# Reading the Phe56 face of a cohesin-domain protein

## Phe56 and the surfaces around it

The most distinctive residue of this site is the target's Phe56, a large aromatic ring on a mostly stranded surface. Around it lie nonpolar side chains (Val38, Val54, Val92, Leu94) and polar or charged ones (Glu39, Gln41, Arg46, Arg52, Glu58). The target is a bacterial cohesin domain-containing protein.

Target sequence: MRHSLFSLLFIALIIGGCTTNDDGNGPVQPVGQLNLSVEAQPPTIRADGISRLVIFVEMRQGEQAVNDSTQIILLNSIGTLQQGIIYTSGGVALDTLKSDTTAGSGWIIAYSQGLRDSVEIMFTALD

The binder is an antibody Fv, with a heavy chain (HC) and a light chain (LC), each numbered sequentially from its first residue.

Starting design: VH: EVKLLESGPGLVQPSQTLSLTCTVSGFSLTASIDSWVRQPPGKGLEWIAAIVQDIDTWYNSALKSRLSINRDTSKSQVFLKMNSLQTEDTAIYFCTREIPFTRTDYWGPGTMVTVSS VL: DIQMTQSPPSLSASLGDKVTITCQASQDISKYLAWYQQKPGKAPRQLIRYASTLALGTPSRFSGSGSGRDFSFSISNVASEDIASYYCLQLYFGRTFGAGTKLEIK

Predicted starting complex, target first:
């Protein structure tokens, strides 16, 4: 059973051959492709349970920063994120990640608006 | 226009403490990685300290016990302190800033520090 | 600590040559290697980050490659403004420069 309201909308579309597009062609607004990038600095920290690295995330639409307060979700395979959910300002967002006491490699994934990017991180026993 | 400028004492005596200041201008509110690099006369470059935001600090292992890097974002300044100076610490000291995702870094012109009795 | 063995310590090239400088890390550093240029009396300048990504303003005749322990830096079509010392820098854990390579034009 389907029917109903789309039939009424198409009456408007018949008239709206003139109304389906409001003001046809205003200036073409170039819409750049969304891009998401993640970086860990430093990429390697001591496996001491207290060292921290900073996670930088950038999100842009074309050459422009995304709107402020755009949500980014972080996932990690090792260590402990301070926030996990962060918000952009000027197209950039920050979090921190504290090391485990076990050396090893892992990843951080940043996720926003159907996009993702990842970065490898390492905890080392080196001094 | 982004500019970094080191300032320091020029001439110091052995056993004294070095204090260097990097003043950064032309930046707005941004994330940064700030570092100190030195170069003894006629020799290669040595990265000696780094700070990521106010969070992670790194020191060259040969110098670690004598170094401290700090940052004052309200004054756009980065500081290096080095205790127990030796004549081998004579070098040009550079500050440098990297801003993530910009594919560039910025360097000051360097300041000469001579450790001599 | 991670050590960087850079070679050669010096190079002499003619204008238009291709030159190659290498760095070997004492352990696997993934892609975390940068290349720096320092002209006489000047501050260093980053040319390449993450082994192969050109820094902003780096001419395309500069290139880098490698991953893990072995890295190469090349200048194609060497020009007179390329007279400088060149340094690799590992950024995997801490930061360590190679000893440098001085490029001269003959």
């Amino acid at each position: 059973m389907r029917h109903s309201l789309f039939s009424l909308l198409f009456i408007a579309l018949i008239i709206g051959g003139c109304t389906t597009n409001d003001d046809g062609n205003g200036p073409v607004q170039p819409v750049g492709q969304l891009n998401l990038s993640v970086e860990a600095q430093p990429p390697t920290i001591r496996a001491d349970g207290i060292s921290r690295l900073v996670i930088f995330v950038e999100m842009r639409q074309g050459e422009q920063a995304v709107n402020d307060s755009t949500q980014i979700i972080l996932l990690n395979s090792i260590g402990t994120l301070q926030q996990g959910i962060i918000y952009t300002s000027g197209g950039v967002a920050l979090d921190t990640l504290k090391s485990d006491t076990t050396a090893g490699s892992g990843w951080i994934i940043a996720y926003s608006q159907g996009l993702r990017d990842s970065v490898e991180i390492m905890f080392t026993a080196l001094d | 226009e982004v500019k970094l400028l080191e300032s320091g004492p020029g001439l110091v005596q052995p056993s004294q403490t070095l204090s260097l200041t990097c003043t950064v201008s032309g930046f707005s509110l941004t994330a940064s990685i700030d570092s100190w690099v030195r170069q003894p006369p006629g020799k290669g470059l040595e990265w000696i300290a780094a700070i990521v935001q106010d969070i992670d600090t790194w020191y060259n292992s040969a110098l670690k016990s004598r170094l401290s890097i700090n940052r004052d974002t309200s004054k756009s300044q980065v500081f290096l302190k080095m205790n127990s100076l030796q004549t081998e610490d004579t070098a040009i000291y550079f500050c440098t800033r990297e801003i993530p995702f910009t594919r560039t870094d910025y360097w000051g012109p360097g300041t000469m520090v001579t450790v001599s009795s | 600590d991670i050590q960087m063995t850079q070679s050669p310590p010096s190079l002499s090239a003619s204008l238009g040559d291709k030159v190659t400088i290498t760095c070997q890390a004492s352990q696997d550093i993934s892609k975390y290697l940068a290349w720096y240029q320092q002209k006489p009396g000047k501050a260093p300048r980053q040319l390449i980050r993450y082994a192969s990504t050109l820094a902003l303003g780096t001419p395309s005749r500069f290139s880098g490659s490698g991953s893990g322990r072995d890295f190469s830096f090349s200048i194609s079509n060497v020009a007179s403004e390329d007279i400088a010392s060149y340094y690799c820098l590992q950024l995997y854990f801490g930061r360590t420069f190679g000893a440098g390579t001085k490029l001269e034009i003959k």

Every structure and every binding outcome here is computed from models of the two proteins together; none is measured.

In the starting model, HC Phe101, in the third heavy loop, spans Ser37, Val38, Glu39, Phe56, Val57 and Glu58. HC Ala31, Val52, Gln53 and Pro100 also meet Phe56. The light chain covers the neighbouring stretch from Pro43 to Arg46. This design is the first baseline. Each mutant is compared with the current baseline and replaces it only if predicted to bind better.

## The heavy-chain loops and the light-chain aromatics

Problem 1. Say whether HC Asp56Ser/Pro100Gly raises binding.

Solution. It doesn't; predicted binding falls sharply, and the baseline stays. Asp56, in the second heavy loop, rests against the target's Pro42, while Pro100, in the third, rests against Phe56. Ser56 only grazes Pro42 and Arg52, and Gly100 loses Phe56, keeping a faint touch on Glu39. LC Arg49 gains a salt bridge with Glu39, but LC Phe93 loses Thr124 and Leu126. Glycine has no side chain to offer an aromatic ring, which probably contributes, though the two swaps aren't separated.

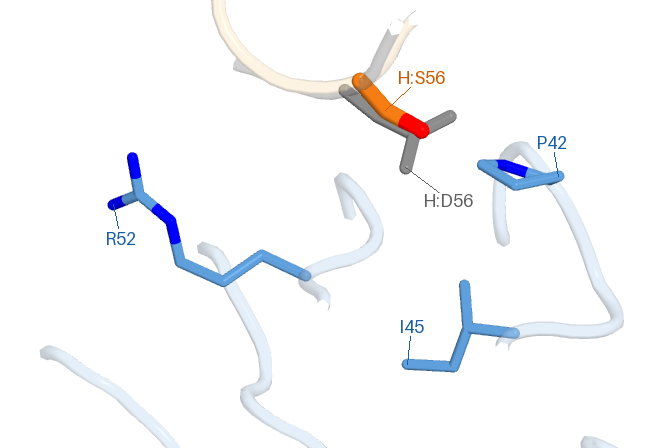
HC Asp56Ser near the target's Pro42, Ile45 and Arg52, with the old side chain gray, the new one orange and the target's residues blue. Throughout, dashed lines are the polar contacts of just the one model drawn; the text counts only contacts that most of the models share.

Problem 2. Is the LC Tyr32Trp/Phe93Trp mutant a gain or a loss for binding, in your view?

Solution. Seemingly a loss, and a large one by prediction; the baseline stands. Position 32, in the first light loop, keeps its contact with the target's Pro43 as tryptophan. Position 93, in the third, still meets Thr44, Ile45 and Arg46 but gives up Thr124 and Leu126. LC Tyr92 also loses Met122. The larger Trp93 may fit this spot less well than phenylalanine, but the pairing leaves that open.

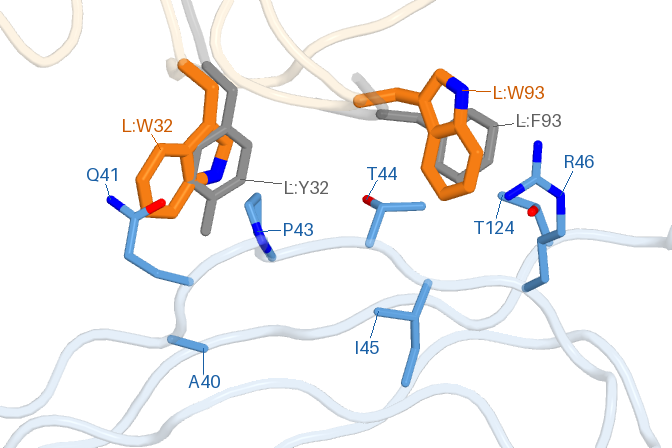
LC Phe93Trp and Tyr32Trp beside the target's Pro43, Thr44, Ile45, Arg46 and Thr124.

## The third heavy loop over Phe56

Problem 3. Is binding to the target preserved in the HC Ile33Leu/Phe101Leu mutant?

Solution. No, it's predicted to be much reduced, so the baseline is unchanged. Leu101 touches the same six target residues as Phe101 and adds a hydrogen bond from its own backbone to Glu39. Leu33, in the first heavy loop, only brushes Gln41, which Ile33 had contacted firmly. Nearby, HC Val52 loses Gln41 and HC Gln53 loses Phe56. Leucine is nonpolar but not aromatic, so a lost ring against Phe56 is a plausible part of the cost; the contact list alone doesn't show it.

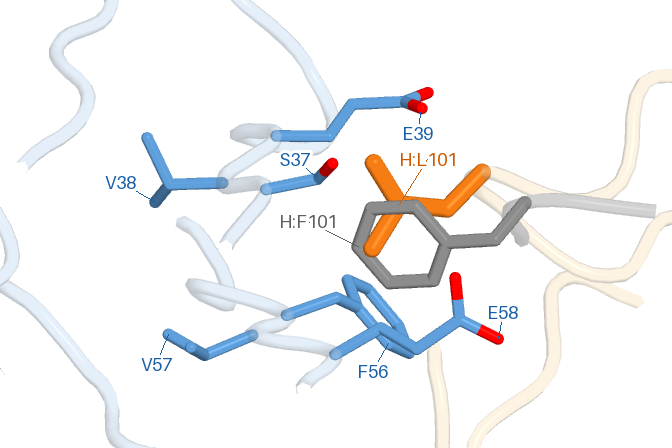
HC Phe101Leu among the target's Ser37, Val38, Glu39, Phe56, Val57 and Glu58.

Problem 4. Does HC Ile55Val/Phe101Trp raise binding?

Solution. It doesn't; the model lowers it substantially, and the baseline holds. Ile55, in the second heavy loop, had met the target's Arg52, Val54 and Thr96, while Phe101 held its broad patch around Phe56. For the mutant, the model settles on no reliable arrangement, so there are no new contacts to interpret. Tryptophan is aromatic but bulkier than phenylalanine, and size may be the difficulty. The Ile55Val swap could share the blame.

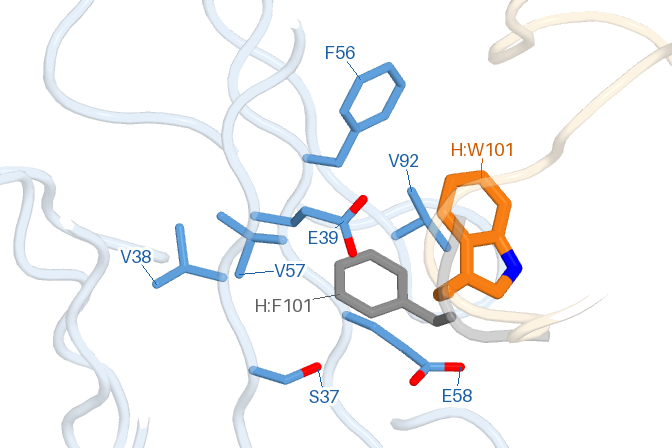
HC Phe101Trp near the target's Glu39, Phe56, Val57, Glu58 and Val92.

Problem 5. Is the HC Phe101Lys/LC Leu91Met mutant a gain or a loss?

Solution. Seemingly a loss, again large in the predictions, and the baseline remains. Lys101 replaces the ring that covers Phe56, while LC Leu91, in the third light loop, had merely skimmed Pro43. The modelled placement is again too uncertain to read contacts from. A charged side chain is a poor substitute for an aromatic one against Phe56, which likely matters even with Glu39 and Glu58 close by. The methionine's share is unknown.

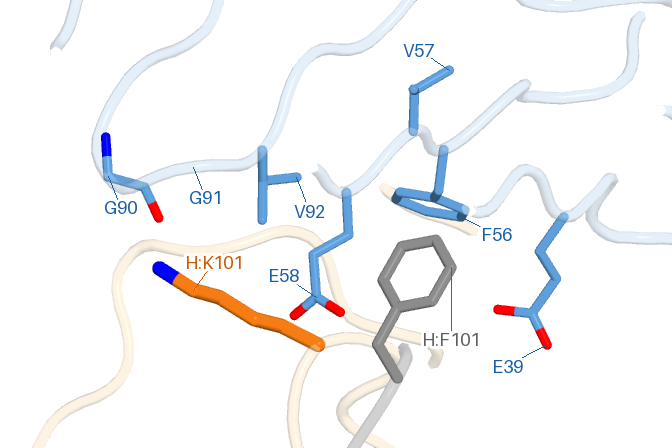
HC Phe101Lys laid onto the earlier design's pose, near the target's Glu39, Phe56, Val57, Glu58 and Val92.

## The second heavy loop and the Thr44 edge

Problem 6. Is binding preserved in the HC Val52Ile/LC Tyr92Asn mutant?

Solution. Preserved and improved, by prediction, so this mutant becomes the baseline. Ile52, in the second heavy loop, covers the same target residues as Val52: Gln41, Val54 and Phe56. In the third light loop, Tyr92 had made a backbone hydrogen bond to Thr44 and touched Met122. Asn92 pairs backbone to backbone with Thr44, adds another hydrogen bond to it, and leaves Met122. HC Ile33 now reaches Phe56, although HC Gln53 no longer does. Asparagine's small polar side chain suits a threonine neighbour, a reasonable but unisolated explanation.

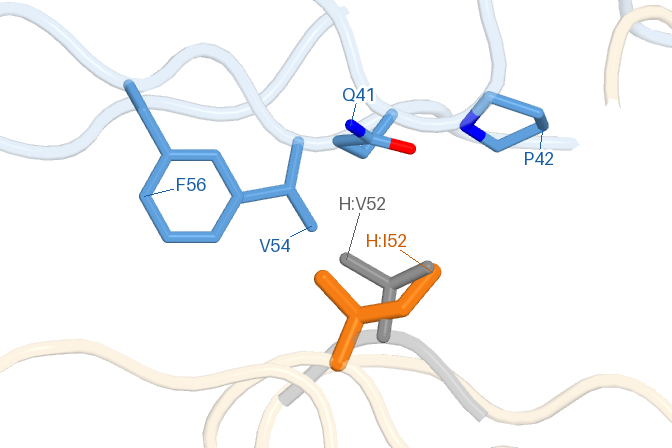
HC Val52Ile beside the target's Gln41, Pro42, Val54 and Phe56.

Problem 7. Say whether HC Phe101Ile/LC Phe93Leu raises binding.

Solution. It doesn't; it lowers predicted binding by a wide margin, and the baseline stays. Phe101's six-residue patch shrinks to Glu58 and Val92, so direct contact with Phe56 is gone. Leu93 keeps the target's Thr44 and Thr124 but loses Ile45 and Arg46. New light-chain contacts, from Arg49 to Glu39 and from Tyr50 to Glu39 and Gln41, don't rescue the mutant. Both swaps replace a ring with a smaller aliphatic group, and the lost coverage fits the result.

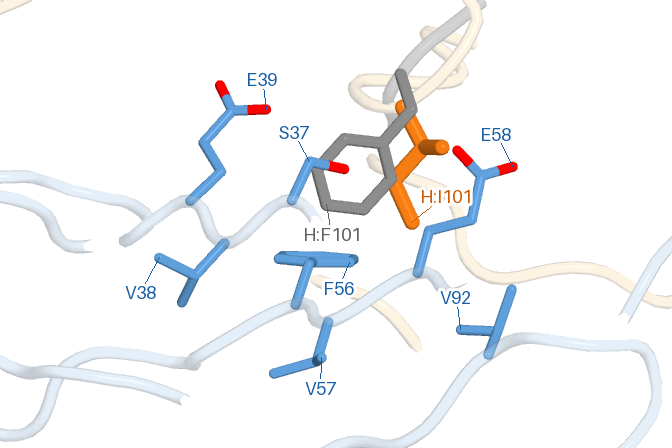
HC Phe101Ile with the target's Val38, Glu39, Phe56, Val57, Glu58 and Val92.

## The first heavy loop and the light-chain tyrosines

Problem 8. Is HC Ala31Pro/Asp56Leu a gain or a loss, would you say?

Solution. Seemingly a gain: predicted binding improves, and the mutant becomes the baseline. In the first heavy loop, Ala31 had met only Phe56; Pro31 meets Phe56, Val92 and Leu94. In the second, Asp56 had lightly touched Arg52 and Val54 in the current baseline; Leu56 contacts both firmly and adds Leu53. Both swaps put more nonpolar surface against nonpolar neighbours, which probably helps, but their shares can't be divided.

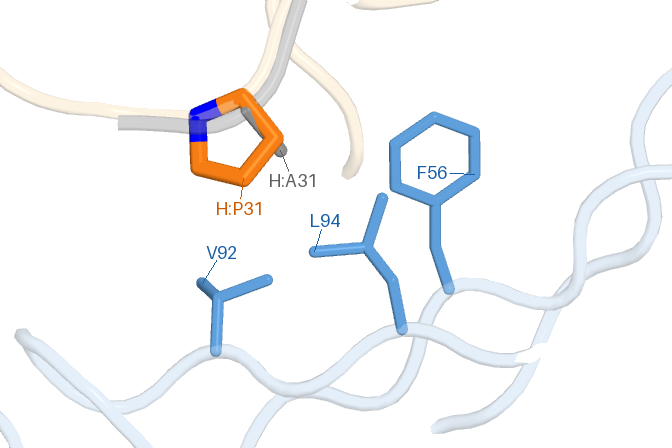
HC Ala31Pro beside the target's Phe56, Val92 and Leu94.

Problem 9. Is binding preserved in the LC Tyr32Phe/Tyr50Phe mutant?

Solution. Yes, essentially preserved in the predictions; with no gain, the baseline stays. Phe32 still rests on the target's Pro43. Tyr50, in the second light loop, had brushed Glu39 and Gln41, and Phe50 brushes only Glu39. Each swap removes just a hydroxyl and leaves the ring, so neither hydroxyl appears essential here.

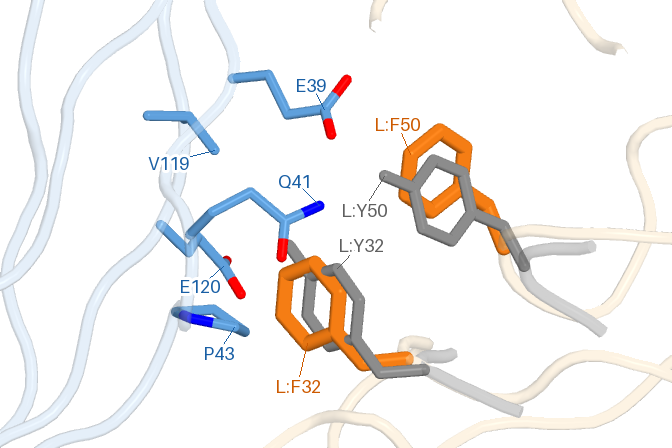
LC Tyr32Phe and Tyr50Phe near the target's Glu39, Gln41, Pro43, Val119 and Glu120.

Problem 10. Does LC Tyr32Met/Arg95His raise binding?

Solution. It doesn't; it is expected to lower it heavily, and the baseline is kept. Met32 still covers Pro43. Arg95, in the third light loop, had grazed Gln41, and His95 has no steady contact. LC Gln27 loses Leu126, while HC Glu98 comes near the target's Glu39, placing two negative charges close together. That repulsion may contribute, but the contacts don't fully explain so large a drop.

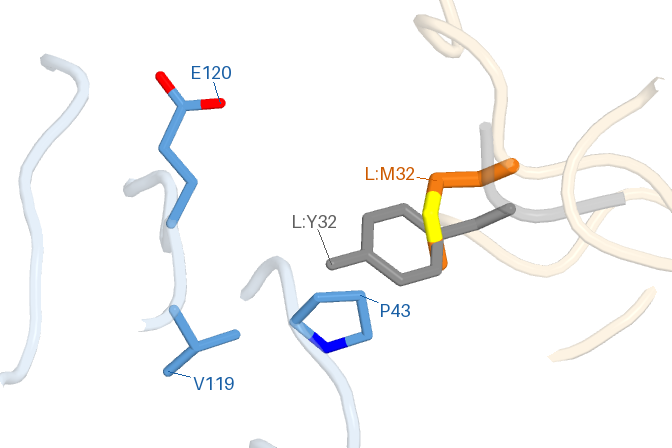
LC Tyr32Met near the target's Pro43, Val119 and Glu120.

## The strip from Gln41 to Leu94

Problem 11. Is the HC Ile52Thr/LC Tyr32Asn mutant a gain or a loss?

Solution. Seemingly a loss, plain rather than drastic by prediction, so the baseline stays. Thr52 keeps Val54 and Phe56 but loses Gln41. Asn32 only skims Pro43, where Tyr32 had rested firmly, and LC Gln27 loses Leu126. Both new side chains are more polar and less able to cover nonpolar neighbours, a likely reason, with the two effects still mixed.

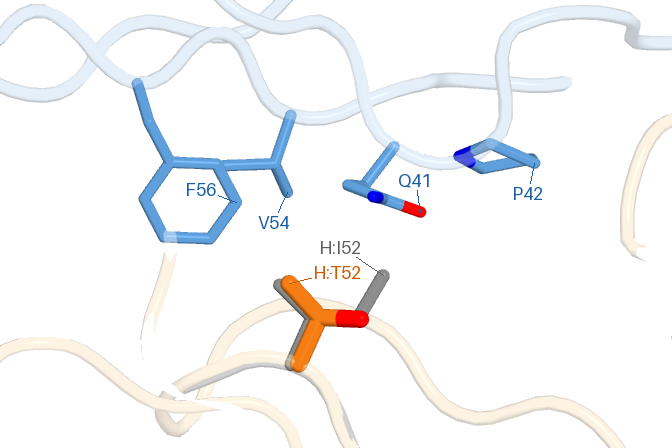
HC Ile52Thr beside the target's Gln41, Pro42, Val54 and Phe56.

Problem 12. Is binding preserved in the HC Ile33Leu/Gln53Glu mutant?

Solution. Yes, it comes out about level in the predictions, and the baseline stays. Leu33 loses Phe56 and barely reaches Gln41; Glu53, in the second heavy loop, only grazes Leu94, which Gln53 had met firmly. HC Ile52 also loses Gln41, HC Ile55 loses Val54, and LC Gln27 loses Leu126. These losses would suggest a penalty, so the contacts don't explain the flat result.

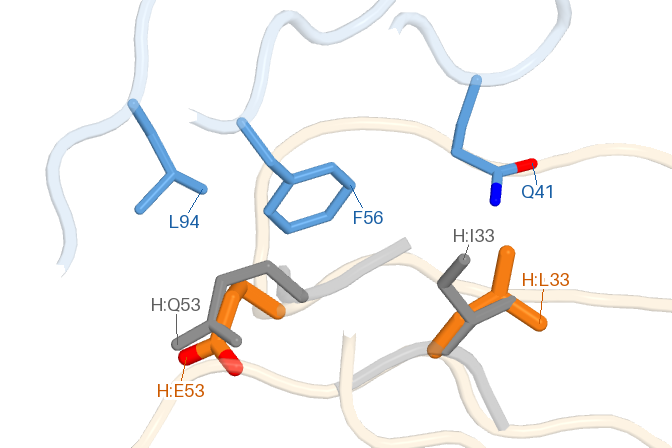
HC Ile33Leu and Gln53Glu near the target's Gln41, Phe56 and Leu94.

Problem 13. Say whether HC Ile52Val/LC Gln27Leu raises binding.

Solution. It doesn't; predicted binding is flat, and the baseline is unchanged. Val52 keeps Val54 and Phe56 but gives up Gln41, while Leu27, in the first light loop, still meets Leu126. Valine is only slightly smaller than isoleucine and equally nonpolar, which fits the small effect.

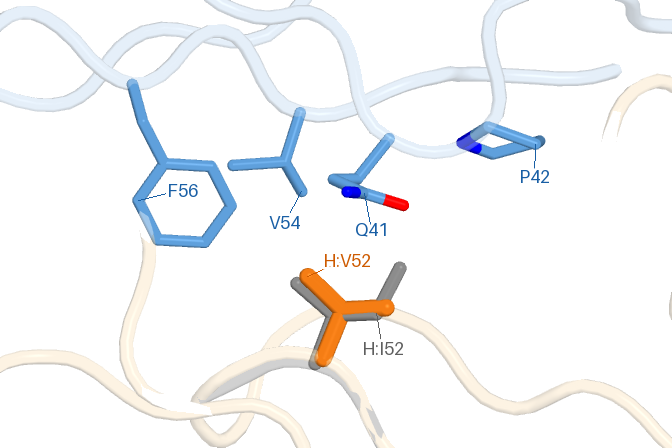
HC Ile52Val beside the target's Gln41, Pro42, Val54 and Phe56.

Problem 14. Is HC Ile52Ser/Pro100His a gain or a loss for binding?

Solution. Seemingly a loss, and a large one in the model; the baseline holds. Ser52 drops Gln41 and Phe56, keeping only a faint touch on Val54. His100 holds Phe56, adds Gln41 and forms a hydrogen bond to Glu39, yet these gains don't offset the rest. Serine is small and polar, so lost nonpolar cover at position 52 is a likely contributor, though His100 isn't cleared.

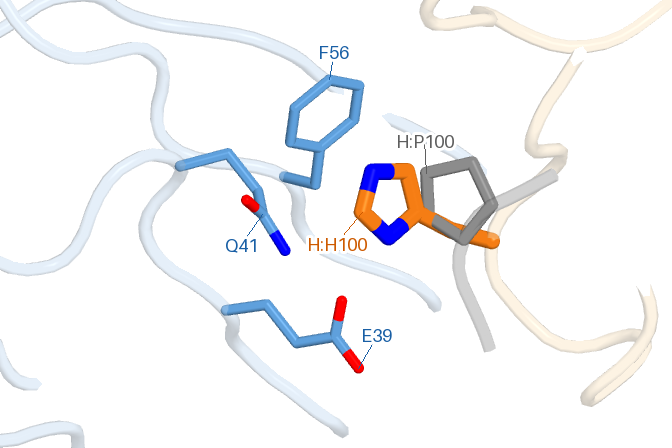
HC Pro100His with the target's Glu39, Gln41 and Phe56.

Problem 15. Is binding preserved in the HC Phe101Trp/LC Tyr32Lys mutant?

Solution. No, it's predicted to be far weaker, and the baseline stays. Trp101 keeps Ser37, Phe56, Val57 and Glu58 but loses Val38 and Glu39; Lys32 still meets Pro43. Tryptophan's extra bulk may again be the problem at position 101, although the lysine could contribute.

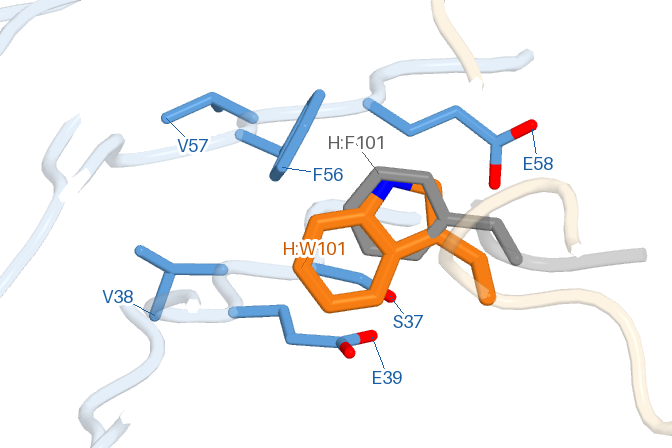
HC Phe101Trp among the target's Ser37, Val38, Glu39, Phe56, Val57 and Glu58.

## What this target wants from a binder

The best design overall is the baseline set in Problem 8. It carries HC Ala31Pro, Val52Ile and Asp56Leu with LC Tyr92Asn, and is predicted to bind far better than the start.

Final design: VH: EVKLLESGPGLVQPSQTLSLTCTVSGFSLTPSIDSWVRQPPGKGLEWIAAIIQDILTWYNSALKSRLSINRDTSKSQVFLKMNSLQTEDTAIYFCTREIPFTRTDYWGPGTMVTVSS VL: DIQMTQSPPSLSASLGDKVTITCQASQDISKYLAWYQQKPGKAPRQLIRYASTLALGTPSRFSGSGSGRDFSFSISNVASEDIASYYCLQLNFGRTFGAGTKLEIK

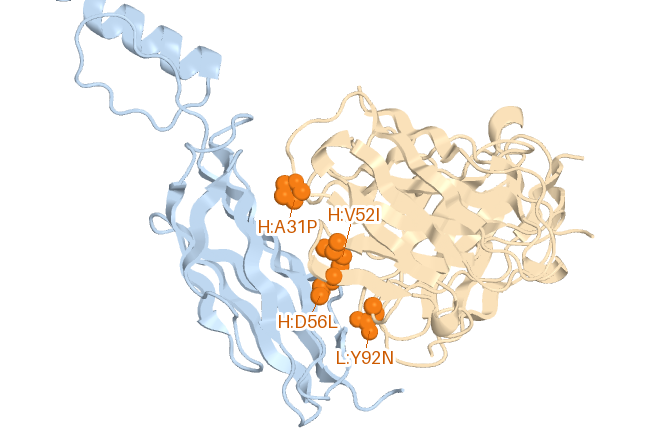
The whole final complex, with the target pale blue, the binder pale orange and the side chains that differ from the start shown as orange spheres.

The predictions favor a binder built around Phe56. HC position 101 carries the centre, and phenylalanine is the side chain to keep: leucine, isoleucine, lysine and tryptophan all come with large predicted losses, though always beside a second swap. HC position 52 favors a branched nonpolar side chain. Isoleucine and valine look nearly interchangeable, while mutants with threonine or serine do worse.

Around that centre, proline at HC 31 and leucine at HC 56 are favored as a pair, extending nonpolar cover toward Val92, Leu94 and Leu53. Proline at HC 100 is the safer choice, since the glycine and histidine mutants both fall sharply, each with a partner swap.

On the light chain, asparagine at 92 suits Thr44, though it arrived with HC Val52Ile. Phenylalanine at 93 is worth keeping, as the tryptophan and leucine mutants both lose heavily in company. Position 32 should keep an aromatic ring over Pro43; tyrosine and phenylalanine appear equivalent there.

What to avoid is polar, charged or poorly sized side chains facing Phe56. A longer contact list is also no guarantee: some mutants keep or gain contacts and are still predicted to bind much worse.